Scientist: The target is the co-chaperone DjlA N-terminal domain-containing protein from Alphaproteobacteria.

Target sequence: MFNALRDFMRQIGNKPETHRYSDDDKRLALAALLVHCTAIDGVVDEVERDKLRVLLADEFALAGDELETLISEAIAADNEAVDLYRFTSVLTRNLPAEDRVHVVEKLWEIVFADGKVHEFEDNLVWRIAELLGVARHDRLAMKFSVAKRQGMNKTQD

Starting minibinder sequence: SEEERARFLERRLRALLRRAREIREADPDGSDPLSRLRLAAIRVQMALHIARFSRRFGPEAAERVVERVRAQ

Predicted structure:
């Protein structure tokens, strides 16, 4: 049976939540969104894992076993999630608007990591940005900013 | 393998379709803006899963998986 039944049983058996979300919950949600943008077929190969390592290490100042644990947990969470709303709702409820723009920037970073533009990944980031409540102009600004940075780092475009 | 990825695609598409149905049943008039955004995101998720599978294994293989999902 899906996690939906387990979550419902957990909700019934738990006292009212005494806390909303920890920094770990937000970190896991961002990591899971990054996983979804790179590895949607349930398997993360080493190329995709390296992209995740770079972004997550920089974003959260992680290394070694802690970083690998986060990546593994994010992959598991992405495999169990039914739709993106599970992750975007955590971020929307717990981050101010400017930090949600930063999330969209990170999503563009992983999508453009190899310097290529992929139409379906572009569409996915747009829909995630909508669920995060990020304004259209910020979506475009972050897309162009990241694309320029990725292009400026390549010697042969 | 292709078979493993096909089973993942099929499982994910069925789960996304089930979620879409639940969202529609909870908002049958389509009046909630959040419900509409979630449904739009689900459609893009399905398209992306199919496109990545098709890019890796060819459009004929992707069509076979989609047909199995649609048949149910």
């Amino acid at each position: 049976m899906f996690n939906a039944l387990r979550d419902f049983m957990r909700q019934i058996g738990n006292k009212p939540e005494t806390h909303r979300y920890s920094d770990d919950d937000k970190r896991l949600a961002l990591a899971a969104l990054l996983v979804h943008c790179t590895a949607i077929d349930g398997v993360v190969d080493e190329v995709e894992r390296d992209k995740l390592r770079v972004l997550l290490a920089d974003e959260f100042a992680l290394a070694g076993d802690e970083l690998e644990t986060l990546i593994s947990e994010a992959i598991a969470a992405d495999n169990e999630a039914v739709d993106l709303y599970r992750f975007t709702s955590v971020l929307t409820r717990n981050l101010p608007a400017e930090d949600r723009v930063h999330v969209v920037e990170k999503l563009w970073e992983i999508v453009f990591a190899d310097g290529k533009v992929h139409e379906f990944e572009d569409n996915l980031v747009w829909r995630i940005a909508e669920l995060l409540g990020v304004a259209r102009h910020d979506r475009l600004a972050m897309k162009f900013s990241v694309a320029k940075r990725q292009g400026m780092n390549k010697t042969q475009d | 393998s292709e078979e493993e990825r096909a089973r993942f695609l099929e499982r994910r598409l069925r789960a996304l379709l089930r979620r879409a149905r639940e969202i529609r049943e909870a908002d049958p008039d389509g009046s909630d803006p959040l419900s509409r955004l979630r449904l739009a995101a689900i459609r893009v998720q399905m398209a992306l899963h199919i496109a990545r599978f098709s890019r890796r294994f060819g459009p004929e293989a992707a069509e076979r998986v989609v047909e199995r999902v649609r048949a149910q």

All structures and binding effects here are predicted by computation rather than measured.

What do the binder edits R19W, in helix 1, and Q45I, in helix 2, do together?

Colleague: They bring a large predicted loss, with no reliable placement on the target. In the starting design, our template, Arg19 rests against the target's Val82 and Asp83, while Gln45 hydrogen-bonds to the backbone of target Leu84. An isoleucine side chain cannot make that bond, though the bulky tryptophan may also contribute.

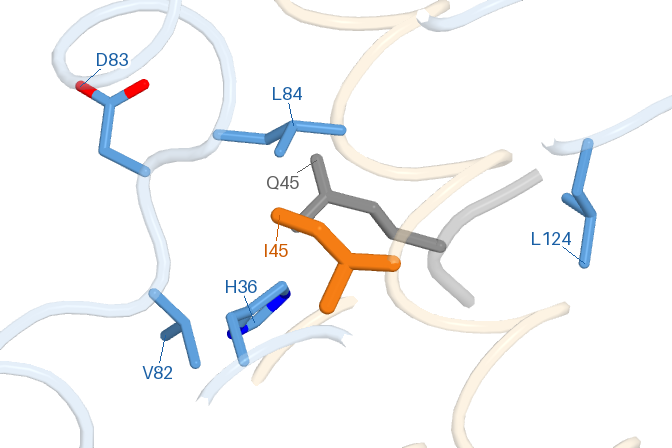
Q45I is shown with the old side chain gray, the new one orange, and target residues including Val82, Asp83 and Leu84 blue. Here and below, any dashes link polar atoms that lie close in one sampled model; a bond that most other predictions lack is treated as absent in the text.

Scientist: What about F8Y, in helix 1?

Colleague: That design is predicted to bind much worse. The binder's Phe8 lies against Asp41 and Gly42 in a target loop. Tyrosine adds only a hydroxyl, which suggests a closely fitted site, but its own position is too uncertain to confirm that.

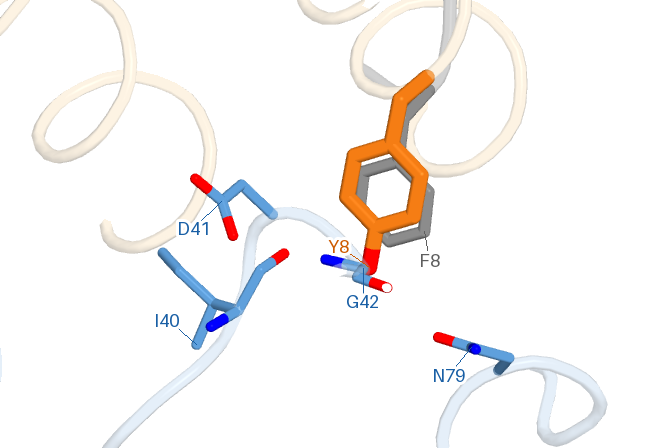
F8Y is overlaid on the template's pose beside target Ile40, Asp41 and Gly42.

Scientist: And F8H with L34P, in helix 2?

Colleague: It is inferior by the score, and its docking is uncertain. Histidine puts a smaller, more polar ring at position 8. Proline replaces a leucine that touches target Tyr85 and may distort the helix. The contacts don't explain why this loss is milder than with F8Y.

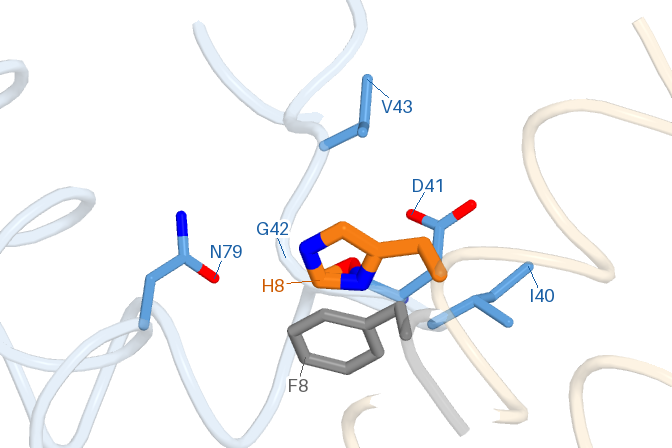
F8H appears with target Asp41, Gly42 and Val43.

Scientist: How do Q45H, L48W and R52F fare, all in helix 2?

Colleague: They are predicted to be very damaging, leaving no dependable complex. Besides the binder's Gln45, they replace Leu48, which sits against target Phe120, Glu121 and Leu124, and Arg52, which pairs with target Glu121 and hydrogen-bonds to the backbone of Cys37 and Thr38. Phenylalanine cannot supply those polar links, but any of the edits could be responsible.

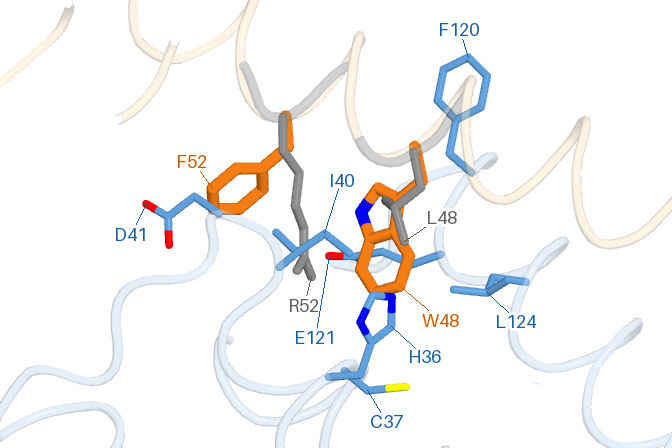
L48W and R52F are drawn with target Cys37, Ile40, Phe120, Glu121 and Leu124.

Scientist: What happens with R12V in helix 1 and R55H in helix 2?

Colleague: The pair is predicted to diminish binding sharply, and the binder's position becomes unclear. Its Arg12 reaches the backbone of target Asp78 and Asn79 with hydrogen bonds that valine cannot form. Its Arg55 only grazes target Phe120 and Glu121, so R12V seems the likelier cause, though it isn't isolated.

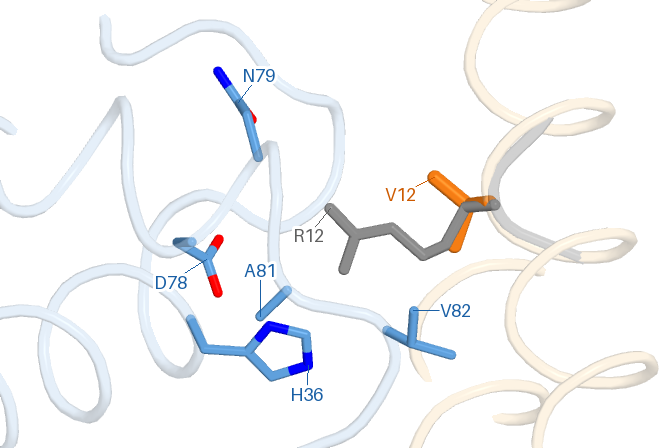
R12V is overlaid on the template's pose near target Asp78, Asn79 and Val82.

Scientist: Suppose F8T is combined with R38M, in helix 2?

Colleague: That is a large predicted loss, without a trustworthy arrangement. Threonine removes the ring lying on the target's loop. The binder's Arg38 forms a salt bridge with target Asp83 and leans on Tyr85, and methionine keeps much of its length but none of its charge. Either change could matter.

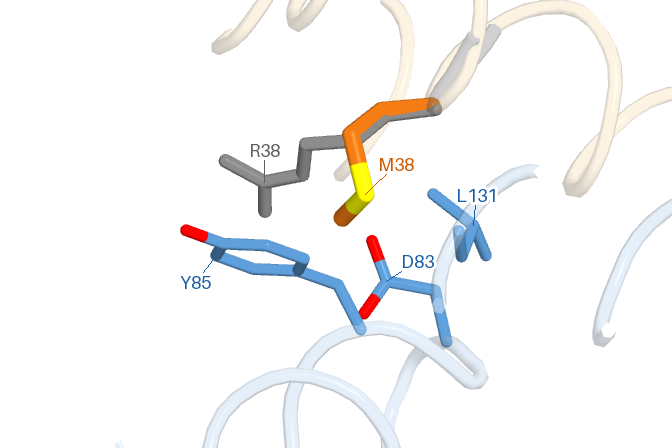
R38M is overlaid on the template's pose with target Asp83, Tyr85 and Leu131.

Scientist: What of R5P and R12T in helix 1, plus A41I in helix 2?

Colleague: The design is far inferior by the score, and its contacts can't be assigned. Proline replaces an arginine touching target Val43 and may disturb the helix. Threonine is probably too short for the bonds of binder Arg12. Isoleucine adds bulk where binder Ala41 just brushes target Arg127 and Leu131. These effects can't be separated.

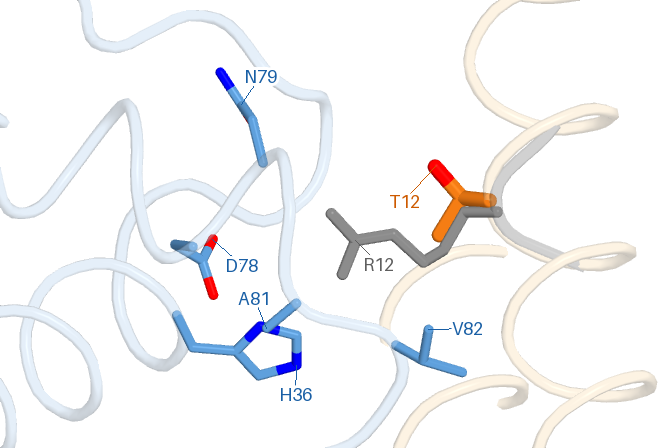
R12T is overlaid on the template's pose near target Asp78, Asn79 and Val82.

Scientist: And R38M alone?

Colleague: By itself it is predicted to be very damaging, with no clear binding mode. This edit could therefore account for the loss when paired with F8T, although that doesn't show the threonine is harmless. The likely reason is that target Asp83 needs a positively charged partner here.

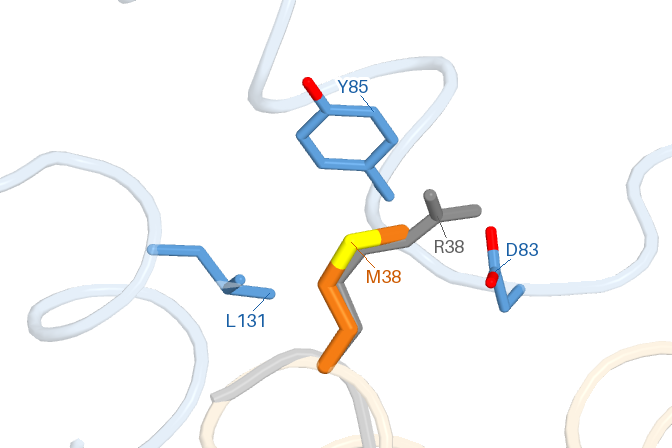
The single edit R38M is overlaid on the template's pose beside target Asp83 and Tyr85.

Scientist: What comes of A15L in helix 1, with L37F and A40G in helix 2?

Colleague: They are predicted to diminish binding greatly, and no reliable complex emerges. In the template, Ala15 skims target Val82, Leu37 meets target Glu130, and Ala40 meets target Arg127. The larger side chains might crowd the interface, while glycine gives up a methyl group and tends to loosen helices.

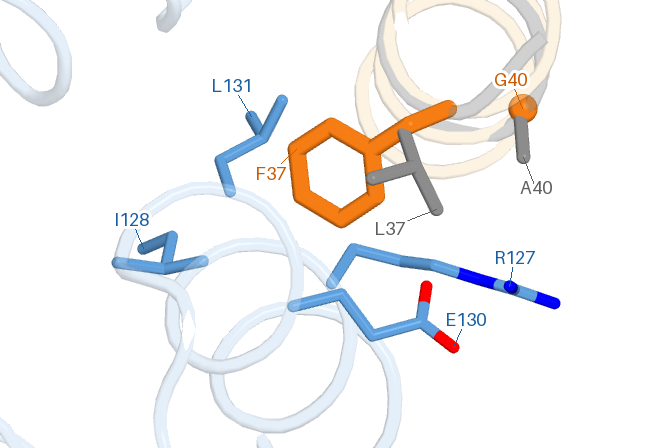
L37F and A40G are overlaid on the template's pose by target Arg127, Glu130 and Leu131.

Scientist: How about L34I and L48V?

Colleague: This design is predicted to bind far worse and can't be placed with confidence. Both replacements stay hydrophobic, but they branch next to the backbone, which suits a helix less well. Isoleucine may fit target Tyr85 differently, and the shorter valine may not reach target Phe120 and Leu124.

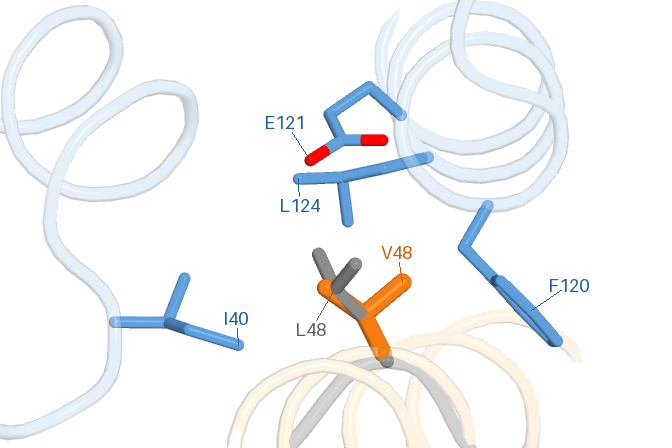
L48V is overlaid on the template's pose among target Phe120, Glu121 and Leu124.

Scientist: What does V44A do, in the middle of helix 2?

Colleague: It gives a large predicted gain and becomes the template. The binder's Val44 presses against Asn123, Leu124 and Arg127 on a target helix, and alanine keeps the contacts with Leu124 and Arg127. A smaller, helix-favoring residue plausibly lets the helices settle together. Elsewhere, binder Arg19 gains a salt bridge with target Asp83, while binder Arg12 and Arg52 lose their bonds to the backbone of target Asn79 and Cys37, respectively.

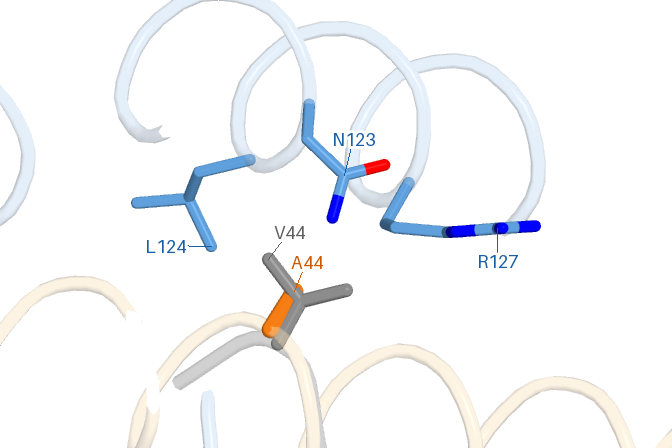
V44A is shown with target Asn123, Leu124 and Arg127.

Scientist: With Ala44 in the binder, what does Q45M do?

Colleague: It is predicted to be severely damaging, leaving the docking unresolved. Methionine is similar in size to glutamine but lacks the amide that can hydrogen-bond to the backbone of target Leu84. That suggests filling this space is not enough without the polar group.

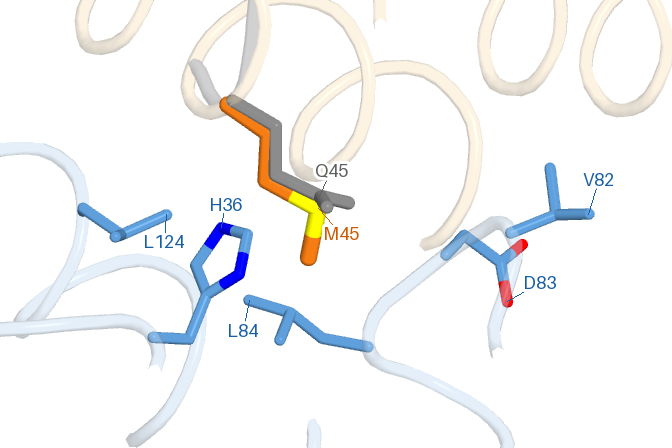
Q45M is overlaid on the template's pose near target His36, Val82 and Leu84.

Scientist: And R19I together with A51W, in helix 2?

Colleague: They are predicted to boost binding, so both join the template. The binder's Ile19 still touches target Val82 and Asp83, though without the salt bridge. Where binder Ala51 meets only target Phe120, tryptophan spreads across His118, Phe120 and Glu121. Better nonpolar packing at either site could explain the gain. Binder Arg52 also regains its bond to target Cys37 and rests against Thr38, while binder Ile42 and Arg55 lose touch with target Asp83 and His118, respectively.

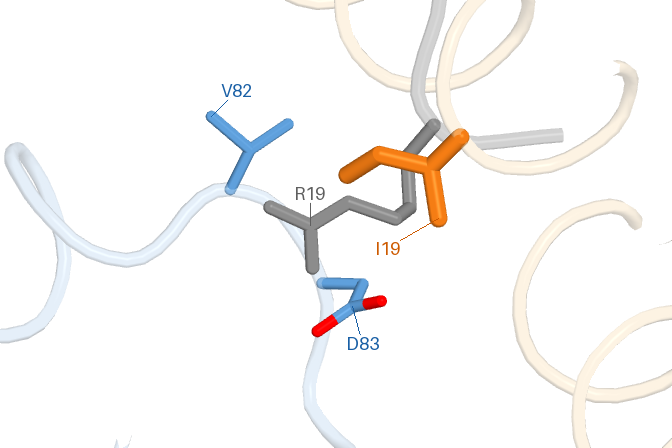
R19I is shown beside target Val82 and Asp83.

Scientist: What follows from R5K and L34Y?

Colleague: A predicted loss. In this template, Arg5 forms a salt bridge with target Asp41 and touches Val43, and lysine keeps the bridge but loses Val43. The new tyrosine retains target Tyr85 and adds Leu131, and binder Arg52 gains a bond to the backbone of target His36. The lost contact or an awkward tyrosine fit may outweigh those additions.

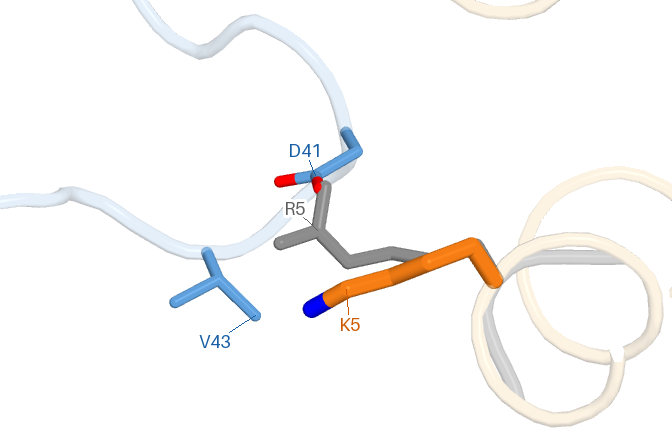
R5K is drawn with target Asp41 and Val43.

Scientist: What about R5N on its own?

Colleague: That design is far inferior by the score, with no dependable placement. Asparagine is short and neutral, so it cannot form a salt bridge with target Asp41 and probably misses Val43. Reach, charge or both seem to matter at this position.

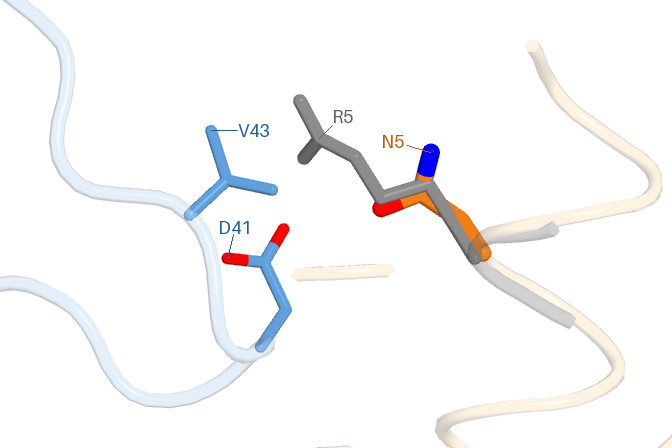
R5N is overlaid on the template's pose by target Asp41 and Val43.

Scientist: And I19V?

Colleague: It is predicted to be tolerated, with essentially no change, and the template keeps Ile19. Valine holds on to target Val82 but lets go of Asp83, which binder Ile42 now touches. A modest hydrophobic side chain against Val82 appears sufficient.

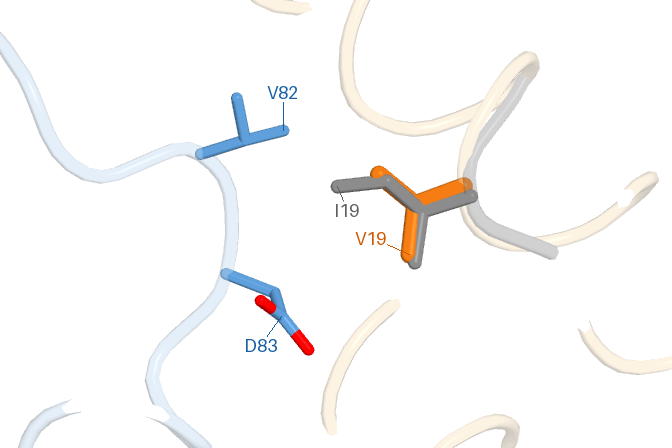
I19V appears next to target Val82 and Asp83.

Scientist: What if I19V comes with R38M and H49Y, the latter also in helix 2?

Colleague: The combination is predicted to bind much worse. The binder's Val19 again touches target Val82. Its Met38 contacts target Met9 and Tyr85, but the salt bridge to Asp83 is gone. Binder His49 only grazes target His36, and tyrosine just brushes His36 and Ile40. Given the single edits, R38M is the probable cause, although H49Y isn't assessed alone.

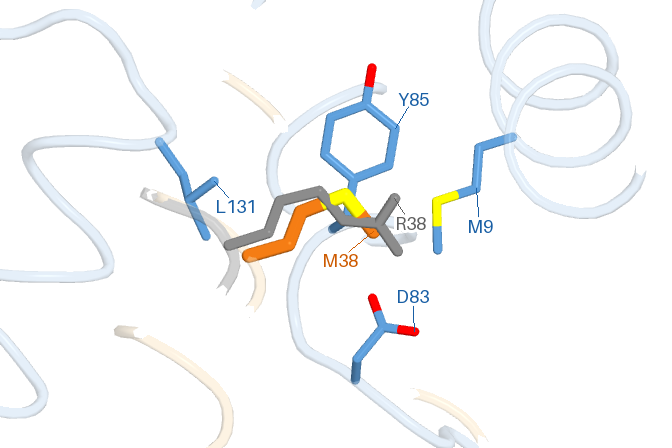
R38M is shown with target Met9, Asp83, Tyr85 and Leu131.

Scientist: How do F8V and R38V fare?

Colleague: They produce a large predicted loss, and the bound arrangement is uncertain. Valine offers neither a flat ring for target Asp41 and Gly42 nor a charge for target Asp83. That fits the earlier designs at both positions without showing how the loss divides.

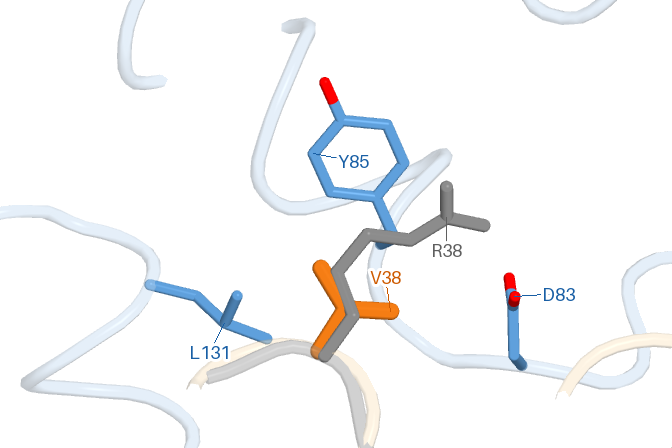
R38V is overlaid on the template's pose near target Asp83 and Tyr85.

Scientist: What about L37A, A40R and R52K, along helix 2?

Colleague: That design is predicted to bind better and becomes the template. The binder's Ala37 still touches target Glu130, perhaps leaving room for the new Arg40 to form its salt bridge with that glutamate. Arg40 also keeps the contact with target Arg127, despite their like charges. Binder Lys52 gives up arginine's salt bridge to target Glu121, but stays against Ile40 and hydrogen-bonds to the backbone of Thr38 and Ala39 as well as Cys37. Its positive tip probably suits the carbonyls exposed where that target helix ends.

Elsewhere, binder Arg12 gains a hydrogen bond to target Asn79, binder Arg5 loses its salt bridge to target Asp41, and binder Leu16 and Leu48 part from target Asp83 and Leu124, respectively. No single edit can take the credit.

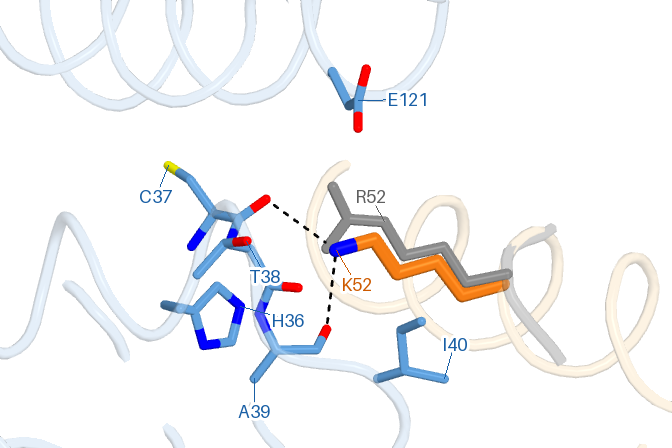
R52K is drawn with target Cys37, Thr38, Ala39, Ile40 and Glu121.

Scientist: Which design is best overall?

Colleague: This one, carrying R19I, L37A, A40R, V44A, A51W and R52K. It is predicted to bind far better than the starting design, and its interface is modelled with confidence.

Final sequence: SEEERARFLERRLRALLRIAREIREADPDGSDPLSRARLRAIRAQMALHIWKFSRRFGPEAAERVVERVRAQ

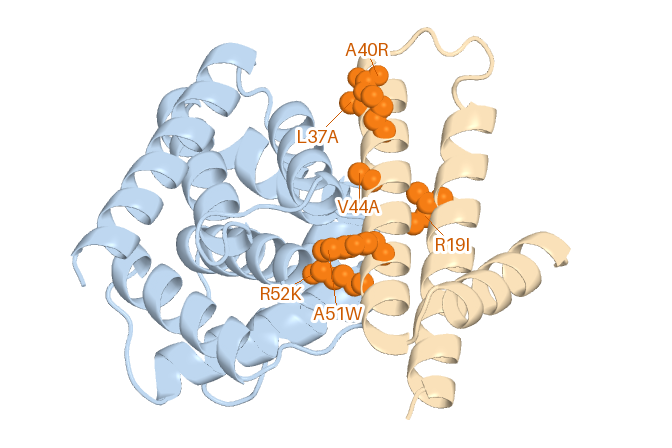
The whole final complex shows the target in pale blue and the binder in pale orange, with side chains that differ from the start as orange spheres.

Scientist: So what does this target want from a binder?

Colleague: The predictions most clearly favor three features of binder helix 2: Arg38 to pair with target Asp83, Gln45 to hydrogen-bond to the target backbone at Val82 and Leu84, and a small Ala44 against target Leu124 and Arg127. On helix 1, they favor Phe8 against the target's Asp41 and Gly42, with a long Arg5 nearby, although its salt bridge seems dispensable. Isoleucine and valine serve about equally at position 19, facing target Val82.

With less certainty, because the edits come in groups, they favor binder Leu48 and Trp51 around target Phe120, and binder Leu34 on target Tyr85. The same goes for binder Ala37 and Arg40 by target Glu130, binder Arg12 near target Asn79, and binder Lys52 at the target backbone from Cys37 to Ala39.

They argue against removing the charge at binder position 38 or the amide at 45, putting a short neutral residue at 5, or adding even a hydroxyl to Phe8. Proline and glycine in the contacting helices also look risky, though they appear only alongside other edits.